# Substitutions in a minibinder for an Rrf2 family regulator

The target is an Rrf2 family transcriptional regulator from Campylobacterales.

Target sequence: MLSSACQDTIRAAVWLSTKPQDDYFHIQEISDSLELPYHFLAKSLQTLVRNNILTSRRGSNGGVKLAKASSDITLISLIEAVDGSIFFDACVLGIGDCEDEKPCALHAQWQKWRTEMYEMYSAMRLNEITDDVLLRKIKRL

Starting binder sequence: GPSALEIFLNNFKLFLIFAEIFRRRARRSRRARRLAAKLEALKKKFKKIAKKIKKALRRRRRRRS

Computed backbone of the complex, before any changes:
Amino acid sequence: MLSSACQDTIRAAVWLSTKPQDDYFHIQEISDSLELPYHFLAKSLQTLVRNNILTSRRGSNGGVKLAKASSDITLISLIEAVDGSIFFDACVLGIGDCEDEKPCALHAQWQKWRTEMYEMYSAMRLNEITDDVLLRKIKRL
Amino acid sequence: GPSALEIFLNNFKLFLIFAEIFRRRARRSRRARRLAAKLEALKKKFKKIAKKIKKALRRRRRRRS
């Protein structure tokens, strides 16, 4: 599942991708710019540090930055760091019939679509989704 | 809790944003054009699957009532 935390994490990564690669930014600056709750964002970004997507530095001149070029960061790596594999393992209908012995045709179509989405998110890079639309509040589509 | 369909619908907004981003970039990049085409195809497949899921959920509700 793409949780609210995952969406906010993607937006924060996009925000960082618009900045000079070698500059550190305090999480408070990111949360203020994107109008996100600080404590939830801090938890998500620390997870990205643990997964080597971001680098952190202590002190008054510290913060976080991208650990590698935005072209080297896949969208799937951001999703998996925050949400784990839940997005790709959840049963689509919640019908309790996601038994391997009796999958319905609808389940098979859903699984195929999910696999294709995983491949797409594996192909998409952070620099390729960097766009002003993700820097604004995502309210409706 | 929410169904997987509800989870996907709540996050479908980002998918639509990605499709728009790559559609705009398709004029200047062969890779962006390929990604835009794939995203559009997956959007159409999702709409078909979503209709089938809605039908299946409706039939279950009728059998219970």

All structures and outcomes here are computed from predicted models of the binding interface, not measured.

1. Problem: Does F46D/I53R/R60Y disrupt the starting binder's association with the target? Solution: Yes, predicted association is severely disrupted, so the starting design remains the reference on which mutants are built. Binder F46 originally lies against target W110 and W113, I53 against target L106, and R60 pairs with target D97. The mutant cannot be placed reliably. Putting charges on a hydrophobic surface while removing a salt bridge is a plausible cause.

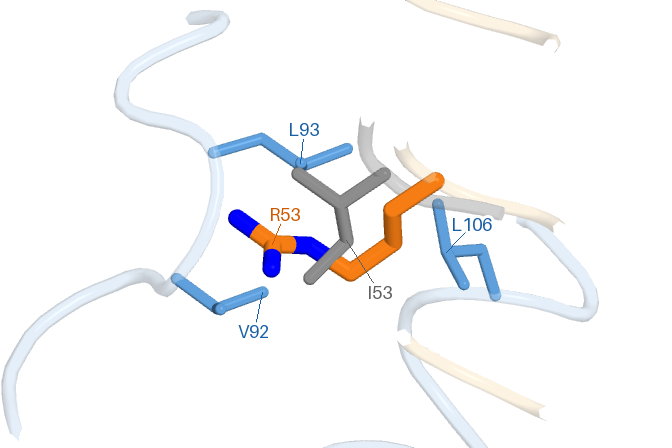
I53R, overlaid on the reference pose near target V92, L93 and L106, with the old side chain gray, the new one orange and target residues blue. Dashes in these pictures mark polar contacts in a single prediction; the text goes by what most predictions agree on, which may be fewer bonds.

2. Problem: Predict the effect of F12M/K13W/L14M on complex formation. Solution: It is predicted to leave complex formation essentially unaffected, and the reference stays. Binder W13 trades lysine's contact with target L141 for Q7, I138 and R140. M14 meets target Q7 as leucine does, and binder position 12 contributes little either way.

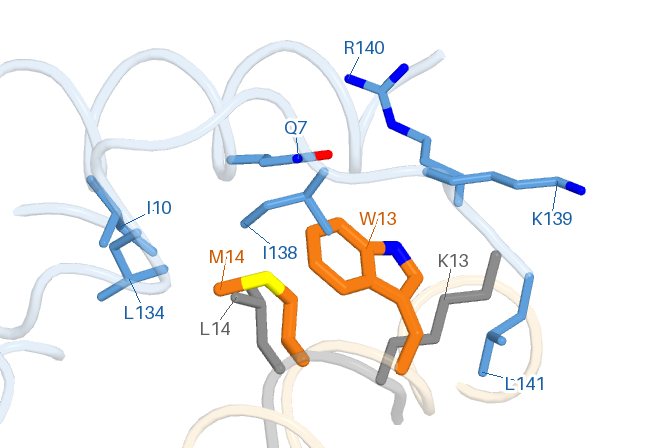
K13W and L14M near target Q7, I138, R140 and L141.

3. Problem: Tell me plainly whether F18L/R24K/L42A helps or harms binding. Solution: Neither, really, as modelled, so the reference stands. Binder L18 reaches the same hydrophobic pocket as phenylalanine, formed by target L75, Y121, M124 and I129, while K24 preserves the salt bridge to target D131. A42 gives up packing against target E116, M117 and M120, perhaps offset by gains such as binder L39 reaching target M124.

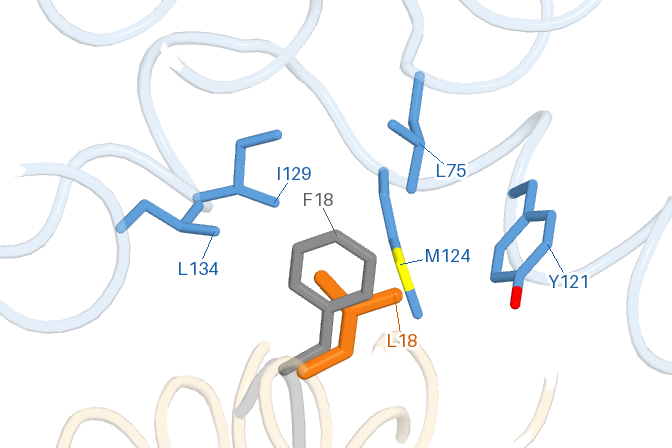
F18L among target L75, Y121, M124 and I129.

4. Problem: Does F18A/R31H/K38L disrupt association? Solution: Yes, severely in the prediction, and the mutant is dropped. No dependable bound arrangement emerges. Alanine is probably too small for the pocket that binder F18 fills, and histidine is a poor replacement for R31 in its salt bridge to target E128. Binder K38, which rests on target M120, changes too, so the blame cannot be divided.

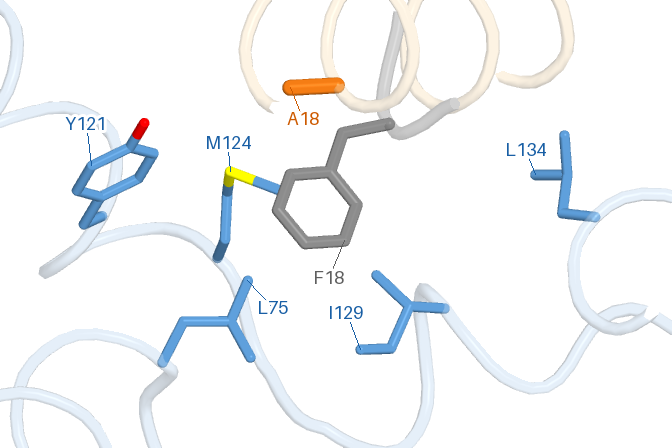
F18A among target L75, Y121, M124 and I129.

5. Problem: Predict how F22Y/R25K/K45G affects complex formation. Solution: Little change is predicted, and the reference is kept. Binder Y22 retains packing with target M124, E128 and I129 and adds a hydrogen bond to E128. K25 loses arginine's hydrogen bonds to the target backbone, and G45 loses the salt bridge to target E116. Those polar links may be dispensable, or balanced by gains that include binder E20 pairing with target K137.

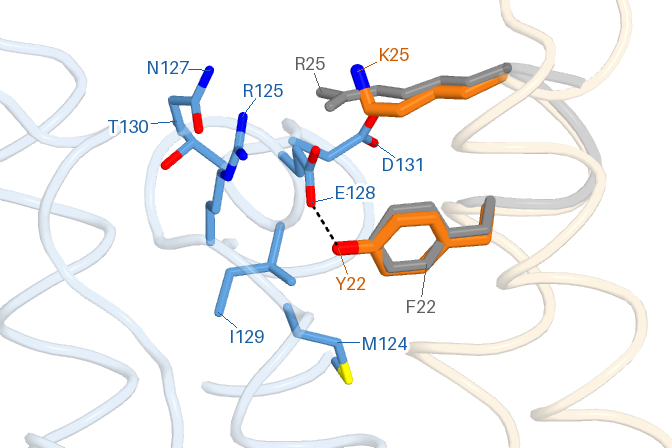
F22Y and R25K beside target M124, E128, I129 and T130.

6. Problem: Does F8Q/L14P/F46D help or harm binding? Solution: It harms predicted binding and is set aside. Binder Q8 loses phenylalanine's packing against target F87, W110 and W113, and D46 keeps target W113 but loses W110. Polar side chains probably cover this aromatic surface poorly. P14 still meets target Q7 and adds L2, though proline may strain the binder's first helix.

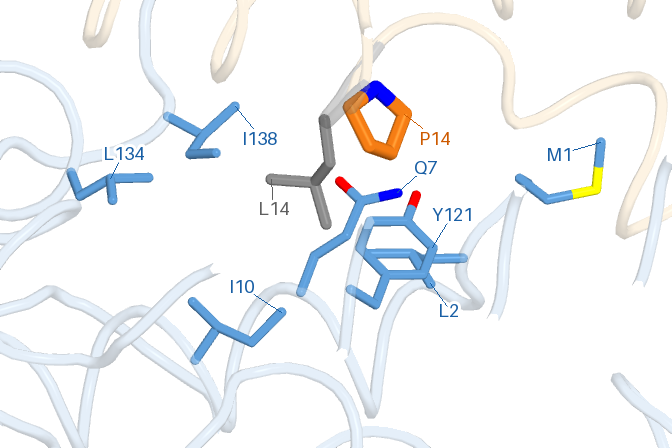
L14P near target L2, Q7 and I10.

7. Problem: Does S3L/F18W/L35K/K45S disrupt association? Solution: Yes, modelled association is badly disrupted, and the reference holds. Binder W18 contacts the same pocket residues as phenylalanine, but neighbouring I21 and F22 lose target V133 and I129, respectively, suggesting that the larger ring displaces the helix. K35 exchanges packing on target M120 for a salt bridge to E128, S45 loses its pairing with target E116, and binder position 3 stays unengaged.

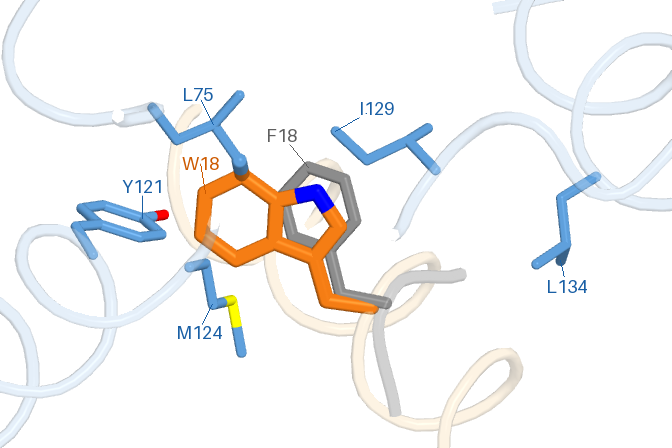
F18W among target L75, Y121, M124 and I129.

8. Problem: Predict the effect of L5V/R25K/I53M on complex formation. Solution: Complex formation is predicted to be about the same, so nothing is carried forward. Here binder K25 preserves the hydrogen bonds to the backbone of target E128 and T130. M53 swaps one hydrophobic partner, target L106, for another, I95, and V5 loses only a glancing contact with target V92.

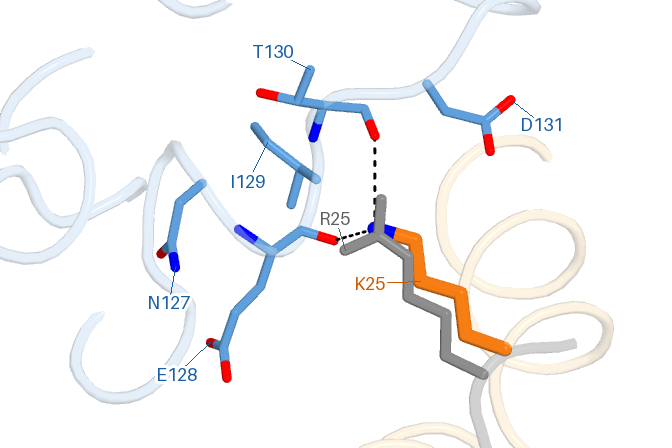
R25K beside target E128 and T130.

9. Problem: Tell me plainly whether I21F/F22N/R24H/L42K helps or harms binding. Solution: It greatly harms predicted binding and is discarded. The mutant's placement is uncertain, so only the old contacts offer clues. Asparagine removes the binder ring covering target M124 and I129, H24 probably forfeits the salt bridge to target D131, and K42 brings charge toward target M117 and M120. Binder F21 may also crowd target V133.

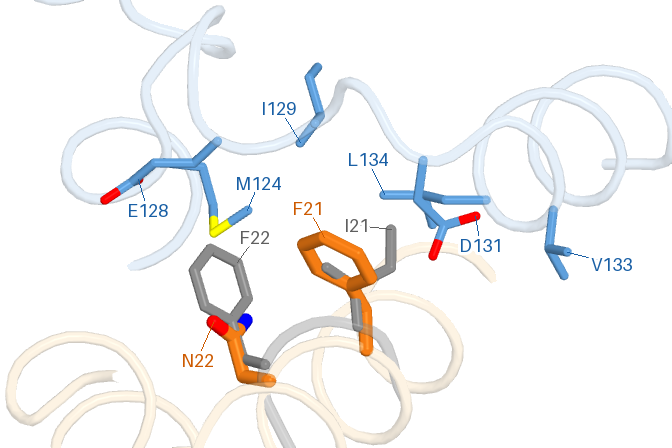
I21F and F22N near target M124, I129, D131 and V133.

10. Problem: Does N11H/K13R/L14F/A56I disrupt association? Solution: No, predicted association is promoted, and this mutant becomes the reference. Where asparagine only grazes target M1, binder H11 nestles against target L2, F87 and Y121 and hydrogen-bonds to Y121. F14 keeps target Q7 and adds L2, I10, L134 and I138. The new rings probably help by filling hydrophobic space, since R13 loses target L141 and I56 remains at the fringe of target L106.

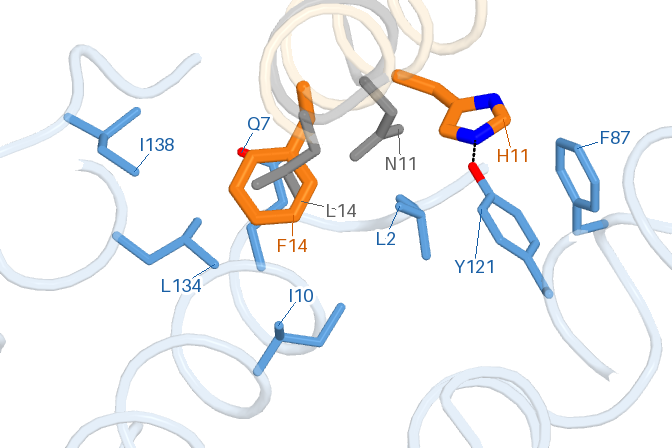
N11H and L14F among target L2, Q7, I10, F87 and Y121.

11. Problem: Predict how N10K/H11N/R13K/L42Q affects complex formation. Solution: It is predicted to be disfavoured, and the reference stays. Returning binder position 11 to asparagine gives up target F87 and Y121. Q42 hydrogen-bonds to target W113 and E116 but sets a polar amide against M117 and M120. These likely costs seem to outweigh binder K10 bonding to target S4 and both new lysines reaching target L141.

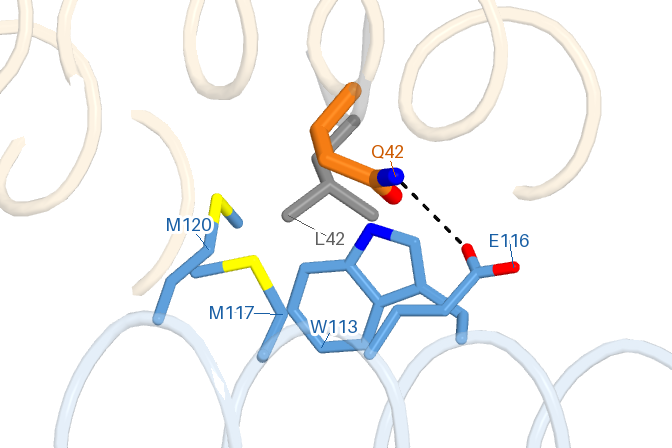
L42Q beside target W113, E116, M117 and M120.

12. Problem: Does F22T/R24N/F46M help or harm binding? Solution: It harms computed binding and is not kept. Binder T22 only brushes target M124, where phenylalanine also covers E128 and I129. N24 loses the salt bridge to target D131, and M46 holds target W113 but not W110. Each substitution sheds contact, so all may contribute.

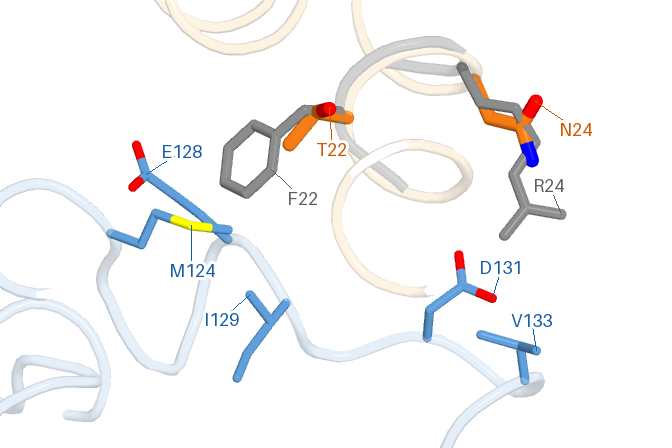
F22T and R24N near target M124, E128, I129 and D131.

13. Problem: Does F15Y/R31E/R63Y disrupt association? Solution: Yes, predicted association is strongly disrupted, leaving the reference in place. Binder R31 pairs with target E128 and bonds to the backbone of A123; glutamate loses both interactions and puts like charges close together. Y63 also loses a salt bridge, to target D100. Electrostatics is a likely cause, though Y15, still against target M117, may share the blame.

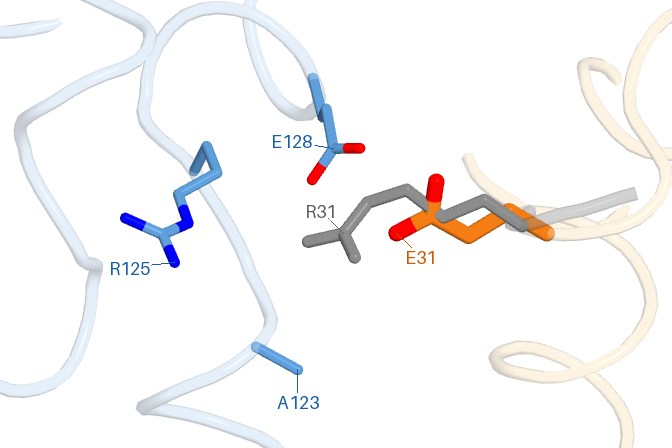
R31E near target A123, R125 and E128.

14. Problem: Predict the effect of F15Y/L35A/L39S/I53T on complex formation. Solution: Complex formation is predicted to be disfavoured, and the mutant is dropped. Binder L35 and L39 both cover target M120, which the shorter alanine and serine scarcely reach. Y15 adds contact with that methionine and T53 hydrogen-bonds to target W110, but these apparently do not make up for the leucines.

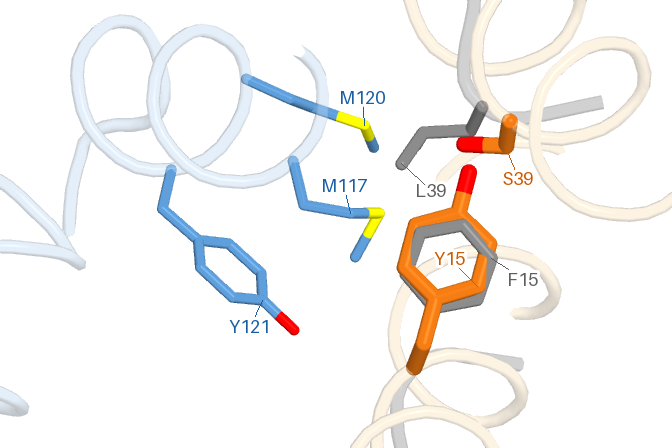
F15Y and L39S beside target M117, M120 and Y121.

15. Problem: Tell me plainly whether L39W/L42D/K52I helps or harms binding. Solution: It greatly harms modelled binding, and the reference stands. Binder D42 replaces leucine's packing with a negative charge near target E116, a probable repulsion. I52 loses the hydrogen bond to target Q109. W39 spreads across target M120, A123 and M124, but elsewhere binder F14 loses target I10 and L134.

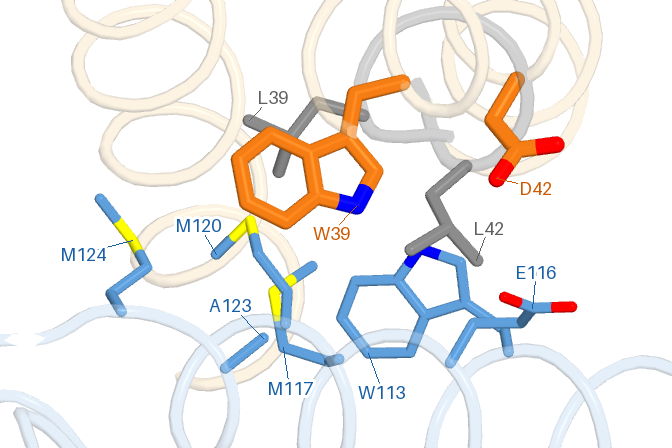
L42D and L39W near target E116, M117, M120 and M124.

16. Problem: Does F15W/F18Y/F46Y disrupt association? Solution: Yes, association is predicted to be disrupted, so the reference is retained. Binder W15 gains target W113 and Y121, but Y18 trades target Y121 for L134, and Y46 leaves target W110 and only skims W113. Aromatic character alone seems insufficient; the extra bulk or hydroxyl groups may fit these hydrophobic sites poorly.

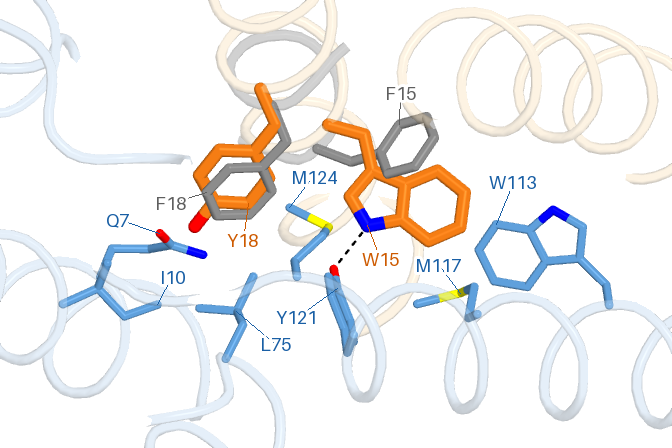
F18Y and F15W among target L75, W113, M117, Y121 and M124.

17. Problem: Predict how F15L/K38Q/I49L affects complex formation. Solution: It is predicted to be favoured, and this mutant becomes the reference. Each binder position keeps its partners: target M117 for L15, target M120 for Q38, and target Q109, W110 and W113 for L49. Elsewhere, contacts are both gained and lost, with binder F8 reaching target R114 and F18 leaving target Y121. The contacts do not clearly explain the improvement.

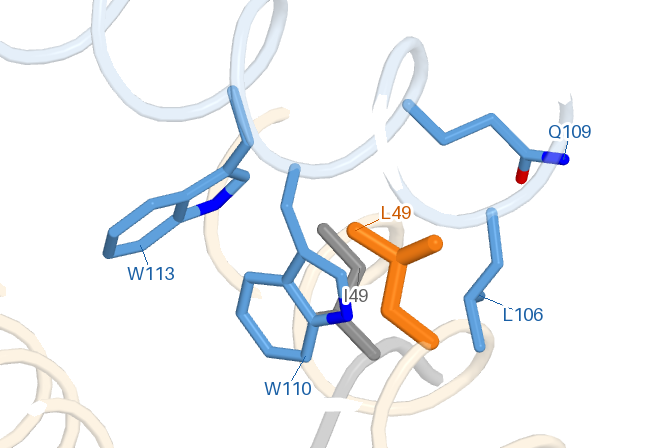
I49L beside target Q109, W110 and W113.

18. Problem: Does A4Q/L35Q/I53V help or harm binding? Solution: It helps predicted binding, and all three substitutions are kept. Binder position 4 moves from target I95 to D89 and C91. Q35 still covers target M120 and adds a hydrogen bond to the backbone of A123. V53 keeps target W110 while exchanging I95 and L106 for V92 and L93. The added bond and a closer fit to this target loop may both contribute.

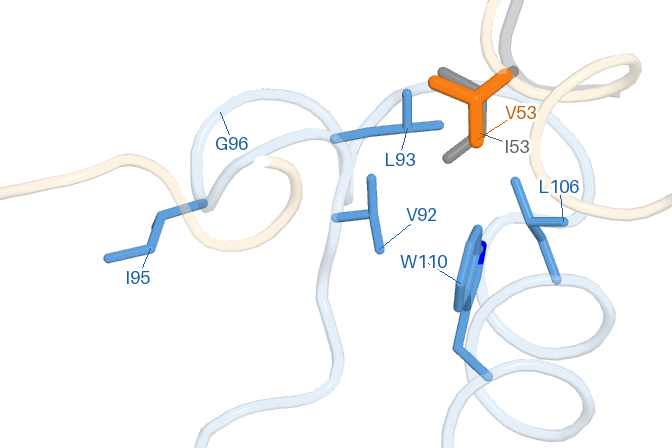
I53V near target V92, L93, I95, L106 and W110.

The last mutant is the best design overall, with far better predicted binding than the start. It combines N11H/K13R/L14F/A56I, F15L/K38Q/I49L and A4Q/L35Q/I53V.

Final binder sequence: GPSQLEIFLNHFRFLLIFAEIFRRRARRSRRARRQAAQLEALKKKFKKLAKKVKKILRRRRRRRS

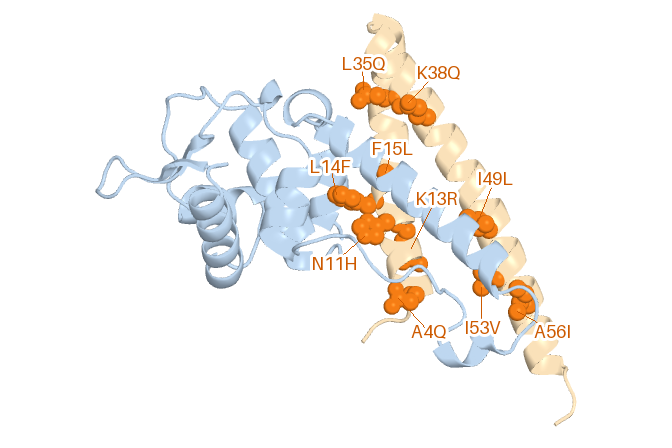
The final complex, with the target pale blue, the binder pale orange and side chains that differ from the start as orange spheres.

What does this target want from a binder? The predictions favour a well-fitted hydrophobic face across both helices, edged with positive charges. Because substitutions come in groups, preferences at single positions are inferences.

On the binder, F8, F46 and L49 cover target W110 and W113, while H11 and F14 engage target L2 and Y121. Position 18 suits phenylalanine or leucine, and position 22 phenylalanine or tyrosine, both against target M124 and I129. Leucines at 15, 39 and 42 suit the surface around target M117 and M120, although alanine is tolerated at 42. Glutamine fits at 35 and 38, and valine at 53. Binder R24 (or lysine), R31 and R60 complement target D131, E128 and D97, respectively.

The predictions disfavour charged or polar side chains at binder positions 8, 42 and 46, small polar ones at 22 and 39, and loss of the positive charge at 24 or 31. They also argue against alanine, tyrosine or tryptophan at 18 and larger rings at 15, where fit appears to matter more than bulk.